# A nanobody against a PilZ domain from Acidobacteriota

Target, a PilZ domain-containing protein (possibly one domain of a longer chain): MEERRQTERVKVALDARWEGVLAQCSGTVVDLSITGCFILTPDQVQPKELIRIEIALPSSGQLYLWGEVVYQVSEMGFALRFTGMEDTEQAMLELLMNYLHEAESELQTCA

Starting nanobody, 113 residues, numbered sequentially along the chain: DVQLQASGGGSVQAGGSLRLSCVASQNISSLYAIGWYRQVPGSQRERVALIRSGSTFYAGSVEGRFTISRDNAKNSIYLQMNNLKPEDSAVYYCRAYTRGFYWGQGTQVTVSS

A model of the two together, with the target as the first chain:
Amino acid sequence: MEERRQTERVKVALDARWEGVLAQCSGTVVDLSITGCFILTPDQVQPKELIRIEIALPSSGQLYLWGEVVYQVSEMGFALRFTGMEDTEQAMLELLMNYLHEAESELQTCA
Amino acid sequence: DVQLQASGGGSVQAGGSLRLSCVASQNISSLYAIGWYRQVPGSQRERVALIRSGSTFYAGSVEGRFTISRDNAKNSIYLQMNNLKPEDSAVYYCRAYTRGFYWGQGTQVTVSS
């Protein structure tokens, strides 16, 4: 099968804000990919809950995505599967993933 | 920035109806999602209705009683609220999902028994 590449999932620590049915909170995005992420946050969510998430970009600005909760780990965070992305959101996510992948490569190359 | 103007709130007897309107400063015809939240003082805001890609979502507490709609020509969204109950009393806010977490000024809905 295809090599989904090790780059599909990147370990990160990006500031985020998110909004579900009841909670509007901040958190930290970790384990980001083109299909989803995990958010560290103390707040509770429900399975399949629709979440709007704002992810802080390393340069400046924000990326806004929709996701559905896949599972939560109580008092730790929850996993999102990105859903219903528009073309512009998809393109921005792909650019972010490329940047993060390139940043990892630059850290591996000694000056 | 997106500016949102909500209106149509007021006082009504239980069982009555109200229609809320929200006008956005930017063209909403290209927006993926728009919706309504409500907040009782001392509580978190609750998402009560949402349109996303033509699909609608309603909180269980309002399903069957509230209807969200949009009019792209008027750059507006609406919340038709029927069979209102005292627990529906809250400040209602509209949301446009573009960039940022923009909240319009809320409109008070008061339902008396």
């Amino acid at each position: 099968m295809e090599e989904r590449r090790q780059t599909e999932r990147v370990k990160v620590a990006l500031d985020a804000r998110w909004e579900g049915v009841l909670a509007q909170c901040s958190g930290t995005v970790v384990d980001l990919s083109i299909t989803g992420c995990f958010i560290l946050t103390p707040d509770q969510v429900q399975p399949k809950e629709l979440i709007r998430i704002e992810i802080a970009l390393p340069s400046s600005g924000q990326l806004y995505l929709w996701g559905e909760v896949v599972y939560q780990v109580s008092e730790m965070g929850f996993a999102l599967r990105f859903t219903g992305m528009e073309d512009t959101e998809q393109a921005m996510l792909e650019l972010l993933m490329n940047y993060l992948h390139e940043a990892e490569s630059e850290l591996q190359t000694c000056a | 920035d997106v500016q949102l103007q909500a209106s149509g709130g007021g006082s009504v007897q239980a069982g009555g109806s109200l229609r809320l309107s929200c006008v956005a400063s930017q063209n909403i015809s290209s927006l993926y999602a728009i919706g309504w939240y409500r907040q009782v003082p001392g509580s978190q805001r609750e998402r009560v209705a949402l349109i996303r890609s033509g699909s609608t979502f309603y909180a269980g507490s309002v399903e069957g009683r509230f209807t969200i709609s949009r009019d792209n020509a008027k750059n507006s969204i609406y919340l038709q609220m029927n069979n209102l109950k005292p627990e529906d009393s809250a400040v209602y806010y509209c949301r446009a999902y573009t960039r940022g977490f923009y909240w319009g000024q809320g409109t008070q809905v008061t339902v008396s028994s």

PilZ domains are best known as receptors for the bacterial messenger cyclic di-GMP. Here the nanobody sits on a patch of strands and loops. The strands supply the target's Arg17, Glu19, Leu50, Arg52, Glu54, Tyr64 and Trp66: a mixture of charge and exposed aromatic surface. The loops supply Gly20 to Gln24 on one side and Thr83, Gly84 and Glu86 on another.

In the starting model, all three CDRs and part of the framework touch this patch. The binder's Tyr32 and Ala33 (CDR1) and Leu50 and Arg52 (CDR2) gather around the target's Trp66. In CDR3, Arg95 forms a salt bridge with the target's Glu19, Tyr97 lies against Arg52 and Trp66, and Phe101 covers a broad area from Arg17 to Tyr64. Framework residues Tyr37, Gln44, Glu46 and Arg47 line the loop at 20 to 22.

Structures and outcomes alike are computed; nothing here has been measured. Each variant is compared with the reference, meaning the best design so far.

## 1. G100R

Gly100 is in CDR3, where its backbone hydrogen-bonds to the target's Tyr64. The substitution puts a long, positively charged side chain on a residue that had none.

The variant is expected to be a much weaker binder, and the starting design remains the reference. The model does not settle on a reliable placement, so no new contacts can be read. A likely reason is that this tight spot has little room for a side chain.

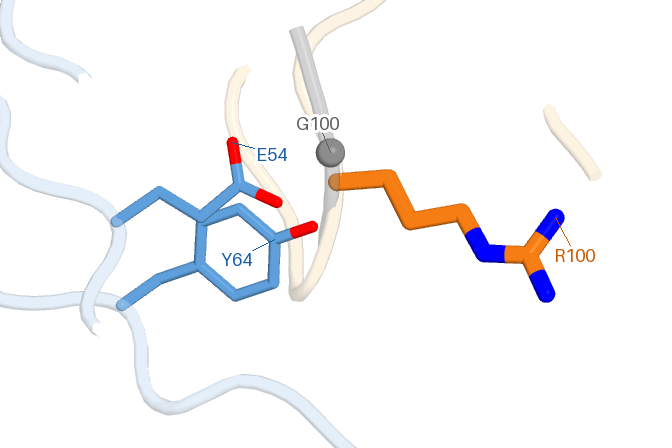
G100R in close-up, with the old side chain in gray, the new one in orange and the target's Glu54 and Tyr64 in blue. Each close-up shows one of several predicted models, with close polar atoms joined by dashes; the text follows the consensus of the predictions, so the two can differ.

## 2. L50K + G100S

The binder's Leu50, in CDR2, packs against the target's Trp66. Lysine replaces that greasy side chain with a charged one, while G100S adds a small polar group at the CDR3 glycine.

Together the substitutions are computed to be highly unfavorable, and the reference is unchanged. The binding pose is again uncertain. Losing a nonpolar partner for Trp66 may contribute, but the pair does not show which substitution does the harm.

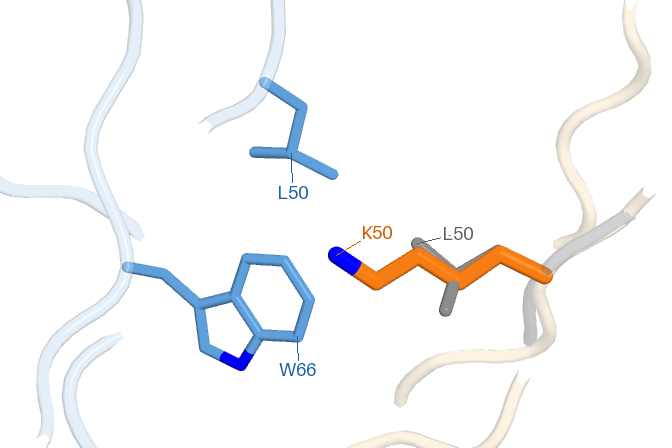
L50K laid onto the earlier design's pose, with the target's Leu50 and Trp66.

## 3. Y32L + R99S

Tyr32, in CDR1, packs on the target's Trp66, Gly84 and Glu86, and its side chain hydrogen-bonds to the backbone of Gly84. Arg99, in CDR3, packs on Tyr64. Both give way to smaller side chains.

This variant is predicted to be advantageous and becomes the new reference. Leu32 keeps only the packing on Glu86, and Ser99 still rests on Tyr64. Elsewhere, the binder's Gln44 gains a hydrogen bond to the backbone of the target's Ala23 and Trp103 packs on Ala23, while Tyr37 and Tyr97 each lose a contact with Glu19. The gain may reflect a small resettling of the nanobody, but the contacts do not settle the matter or divide the credit.

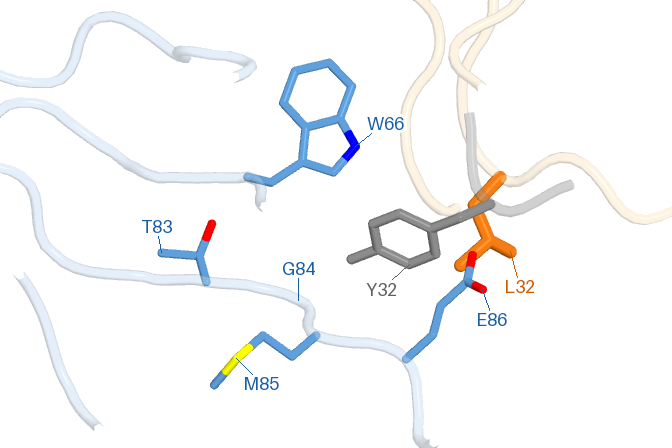
Y32L beside the target's Trp66, Thr83, Gly84, Met85 and Glu86.

## 4. Y97F + T98D

In the reference, Tyr97 packs on the target's Arg52 and Trp66, and the backbone of Thr98 hydrogen-bonds to Arg52. Y97F removes only a hydroxyl; T98D introduces a negative charge.

The variant is inferior by the score, so the reference stands. Yet Phe97 still packs on Arg52 and Trp66 and adds Glu19, and Asp98 keeps the backbone hydrogen bond. Tyr37 regains packing on Glu19, while Phe101 loses its contact with Arg17. These modest shifts do not explain the decline.

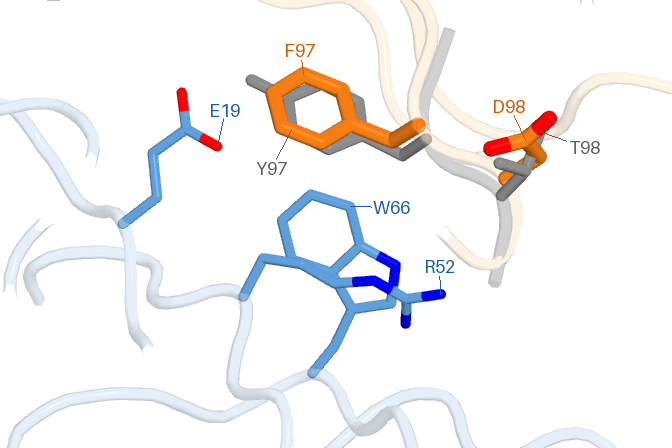
Y97F and T98D near the target's Glu19, Arg52 and Trp66.

## 5. T98F

This substitution acts alone on Thr98, whose backbone hydrogen-bonds to the target's Arg52. A large aromatic ring replaces a small polar side chain.

T98F is predicted to be beneficial and is carried forward as the reference. Surprisingly, the backbone hydrogen bond is no longer seen, and Phe98 makes only a glancing contact with Arg52. The benefit therefore has no clear source in the listed contacts.

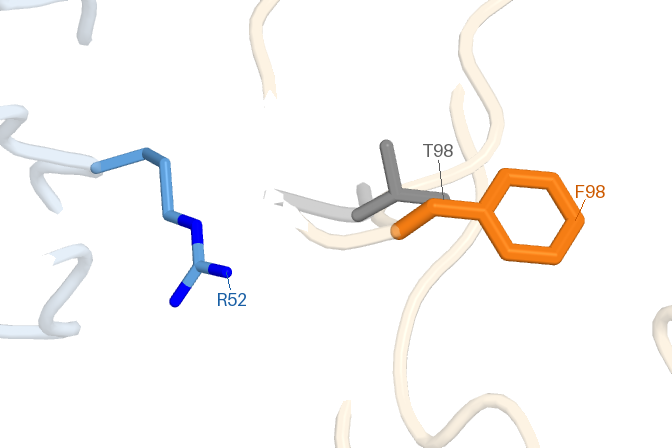
T98F and the target's Arg52.

## 6. R52F

The binder's Arg52, in CDR2, does two jobs: it packs on the target's Trp66 and hydrogen-bonds to Thr83, including its backbone. Phenylalanine could still offer a flat surface to the tryptophan.

The substitution is predicted to be severely damaging, and the reference does not change. No dependable pose emerges. Because phenylalanine's side chain cannot form those hydrogen bonds, their loss is a plausible cause.

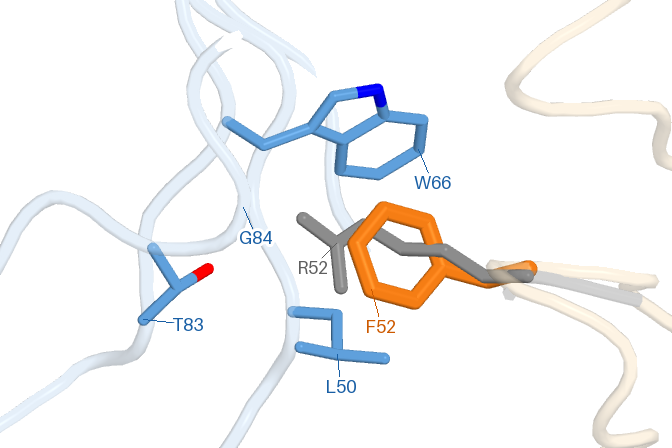
R52F laid onto the earlier design's pose, with the target's Leu50, Trp66, Thr83 and Gly84.

## 7. R95Y + Y97W

Arg95 holds the salt bridge with the target's Glu19, and Tyr97 packs on Arg52 and Trp66. R95Y exchanges charge for an aromatic ring; Y97W enlarges the ring already present.

The pair is computed to be strongly unfavorable, leaving the reference in place. The model loses confidence in how the two proteins meet. Tyrosine has no positive charge to pair with Glu19, which may matter here, though the effect of Trp97 cannot be separated out.

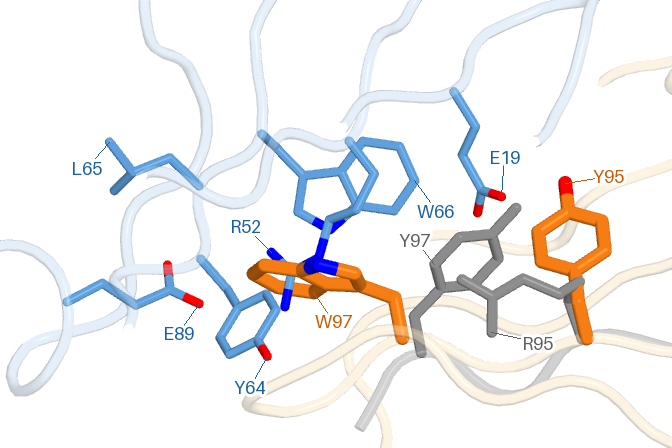
Y97W and R95Y laid onto the earlier design's pose, with the target's Glu19, Arg52, Tyr64, Leu65, Trp66 and Glu89.

## 8. L32Y + Y97F

Leu32 now only grazes the target's Glu86, while Tyr97 still packs on Arg52 and Trp66. L32Y restores the starting residue in CDR1, and Y97F again removes the hydroxyl in CDR3.

The variant is expected to bind far more weakly, and the reference holds. Its placement is too uncertain to yield contacts. Tyr32 was accommodated in the starting model, so it is not inherently incompatible with the site; the cause within this pair remains open.

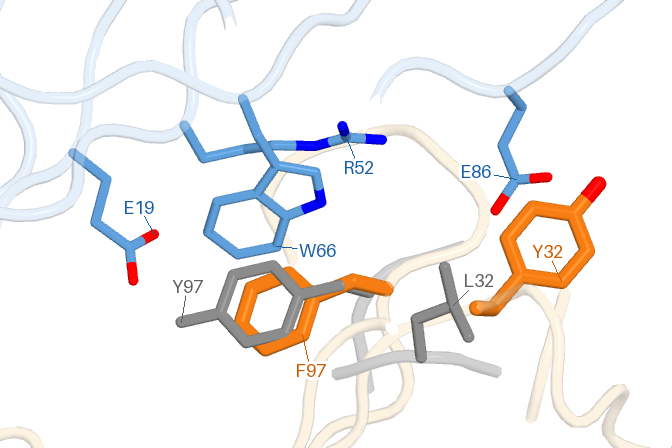
Y97F and L32Y, with the target's Glu19, Arg52, Trp66 and Glu86.

## 9. S53D

Ser53, in CDR2, has no steady contact with the target. Aspartate adds a negative charge at this peripheral position.

The substitution is predicted to be deleterious, though not drastically so, and it is not kept. Asp53 makes no steady contact either, so the interface offers no direct explanation.

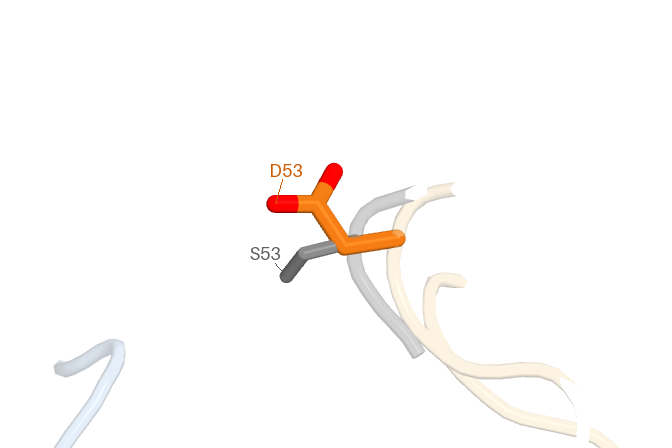
S53D, with no target residue close enough to be drawn.

## 10. R95S

Here the salt-bridging Arg95 is changed alone. Serine is short and uncharged, whereas the target's Glu19 is negative.

R95S is inferior by the score, and by a wide margin; the reference remains. No trustworthy pose is found. Loss of the charge pairing with Glu19 is the simplest reading, and no second substitution clouds it.

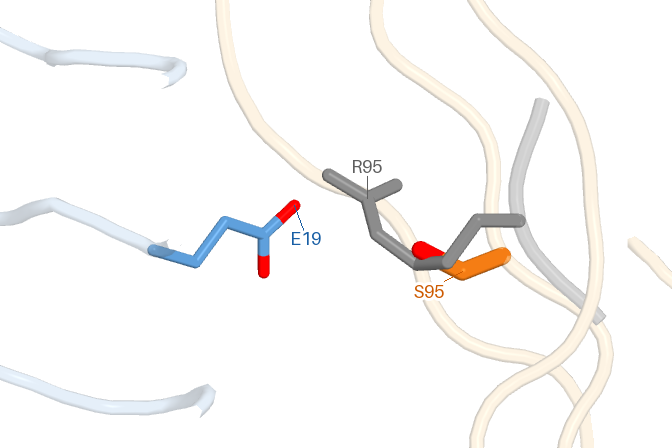
R95S laid onto the earlier design's pose, with the target's Glu19.

## 11. A33N + Y97K

Ala33, in CDR1, packs its small side chain on the target's Trp66, and Tyr97 packs on Arg52 and Trp66. Asparagine makes the first position larger and polar; lysine makes the second positively charged.

Together they are predicted to be highly damaging, and the reference is retained. The modelled complex has no well-defined arrangement. Lys97 would bring positive charge toward the target's Arg52, a likely conflict, but Asn33 could also contribute.

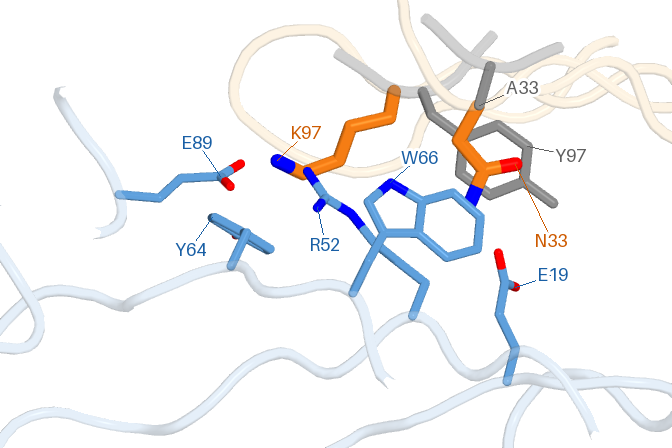
Y97K and A33N laid onto the earlier design's pose, with the target's Glu19, Arg52, Tyr64, Trp66 and Glu89.

## 12. R95V + F101W

Arg95 forms the salt bridge with the target's Glu19. Phe101 packs broadly on Arg17, Trp18, Arg52, Ile53, Glu54 and Tyr64. Valine removes the charge, and tryptophan offers a still larger ring.

This variant is expected to be a far weaker binder, so the reference carries on. Its pose cannot be trusted. Valine cannot replace the charge pairing, which fits the result, but the contribution of Trp101 is unknown.

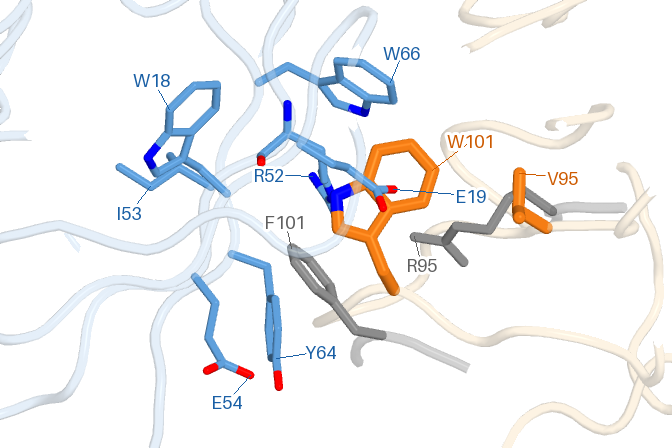
F101W and R95V laid onto the earlier design's pose, with the target's Trp18, Glu19, Arg52, Ile53, Glu54, Tyr64 and Trp66.

## 13. L50Y + G100R

In the current model, the binder's Leu50 packs on the target's own Leu50, and Gly100 just brushes Tyr64. L50Y brings a larger, partly polar ring; G100R is the change already seen alone in the starting design.

The combination is computed to be very unfavorable, and the reference stays. The interface is left unresolved. Crowding at Gly100 is a reasonable suspect, without clearing Tyr50.

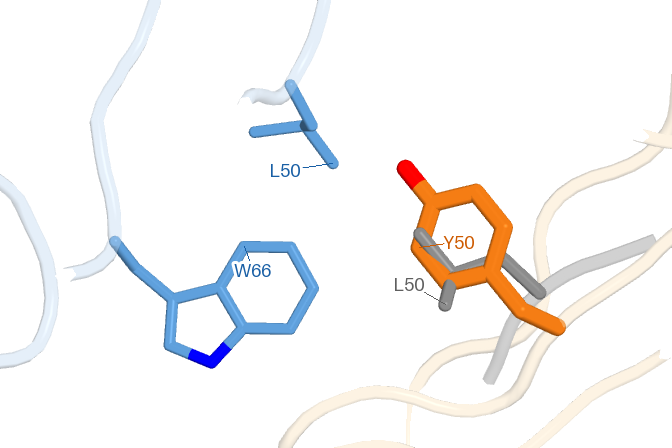
L50Y laid onto the earlier design's pose, with the target's Leu50 and Trp66.

## 14. L32K + F101I

Leu32 grazes the target's Glu86, and Phe101 spreads over six residues from Arg17 to Tyr64. Lysine adds a positive charge in CDR1; isoleucine shrinks the CDR3 side chain while keeping it nonpolar.

The pair is superior by the score and becomes the reference. Lys32 still only grazes Glu86, and Ile101 packs on just Arg17 and Glu54. Tyr97 gains packing on Glu19, while Gln44 loses its hydrogen bond to the backbone of Ala23. Lysine's charge may suit the nearby Glu86, but neither substitution can claim the gain.

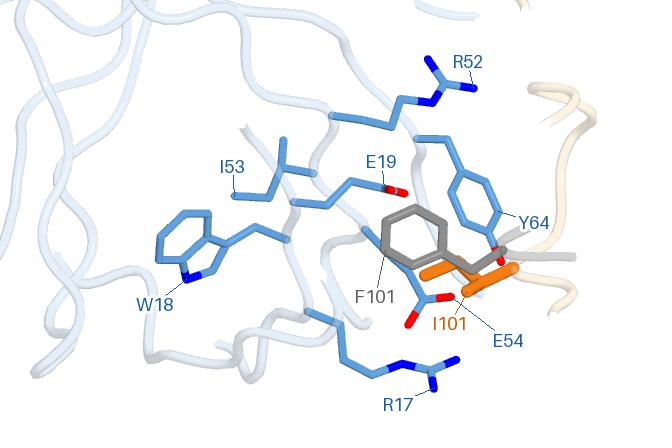
F101I, with the target's Arg17, Trp18, Glu19, Arg52, Ile53, Glu54 and Tyr64.

## 15. S99N + G100K

Ser99 and Gly100 both lie lightly against the target's Tyr64. Asparagine extends the first side chain, and lysine gives the second a long, charged one.

The variant is predicted to be unfavorable, and the reference is kept. Asn99 packs more fully on Tyr64, Lys100 merely skims it, and Glu46 gains packing on Leu22. Meanwhile Tyr97 loses its packing on Glu19. That loss may outweigh the added contacts, though the two substitutions are not separated.

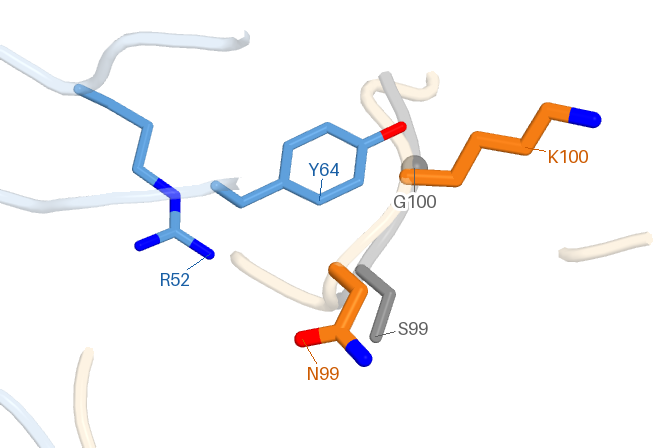
S99N and G100K near the target's Arg52 and Tyr64.

## 16. L50F + Y97A

The binder's Leu50 packs on the target's Trp66, while Tyr97 spans Glu19, Arg52 and Trp66. Phenylalanine enlarges the first side chain; alanine cuts the second down to a stub.

Together they are predicted to be severely deleterious, and the reference is unaltered. The docked arrangement is not defined with confidence. Alanine is too small to replace Tyr97's broad packing, a probable factor, but Phe50 is not excluded.

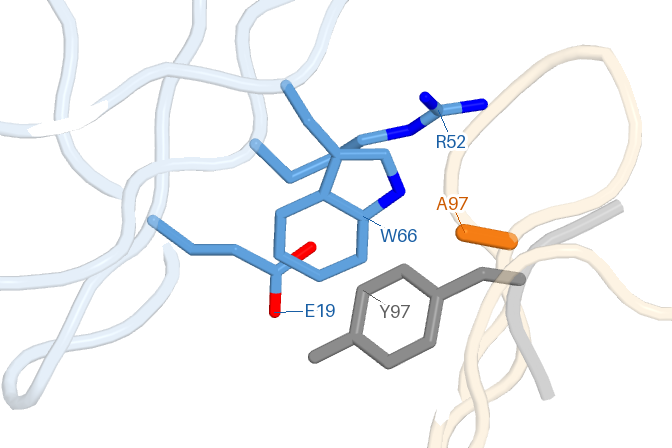
Y97A laid onto the earlier design's pose, with the target's Glu19, Arg52 and Trp66.

## 17. R52S + G100L

The binder's Arg52 packs on the target's Trp66 and hydrogen-bonds to Thr83, while Gly100 touches Tyr64 lightly. Serine is polar but short; leucine adds nonpolar bulk at the glycine.

The variant is expected to be a much weaker binder and is set aside. No firm binding mode appears. Serine probably cannot reach as arginine does, although Leu100 may add its own penalty.

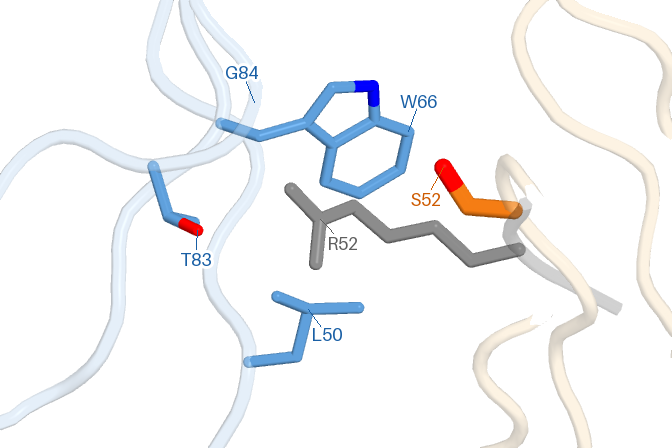
R52S, with the target's Leu50, Trp66, Thr83 and Gly84.

## The final design

The best design is the reference from variant 14. It carries Y32K + T98F + R99S + F101I relative to the start and is predicted to be a far stronger binder.

Final nanobody: DVQLQASGGGSVQAGGSLRLSCVASQNISSLKAIGWYRQVPGSQRERVALIRSGSTFYAGSVEGRFTISRDNAKNSIYLQMNNLKPEDSAVYYCRAYFSGIYWGQGTQVTVSS

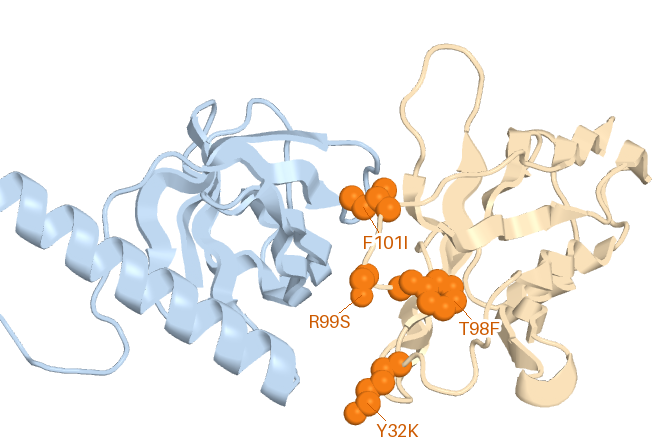
The whole final complex, with the target in pale blue, the binder in pale orange and the side chains that differ from the start as orange spheres.

## What this target wants from a binder

The predictions favor a positive charge facing the target's Glu19. Arg95 supplies it: serine alone is very costly, and tyrosine and valine also fail in pairs. They likewise favor a long side chain at 52 that can both cover Trp66 and hydrogen-bond to Thr83. Arginine does this; phenylalanine alone fails, as does serine alongside G100L.

Around Trp66, keep Tyr97, Leu50 and Ala33. Phenylalanine, tryptophan, lysine and alanine at 97 all appear in losing pairs, as do lysine, tyrosine and phenylalanine at 50 and asparagine at 33. None was tested alone, so these are cautions rather than proofs.

Leave Gly100 without a side chain: arginine fails alone, and every other replacement tried there fails in company. Avoid aspartate at 53. Phe98 is favored on its own evidence, despite its slight contact. Ser99, Lys32 and Ile101 arrived in favorable pairs, so their separate worth is uncertain, but they suggest that broader contact is not always better.

The framework also matters in the final model: Tyr37, Gln44, Arg45, Arg47 and Trp103 engage the target's loop from Gly20 to Ala23, with Arg47 also reaching Leu50. None of these was varied, so keeping them is the cautious choice.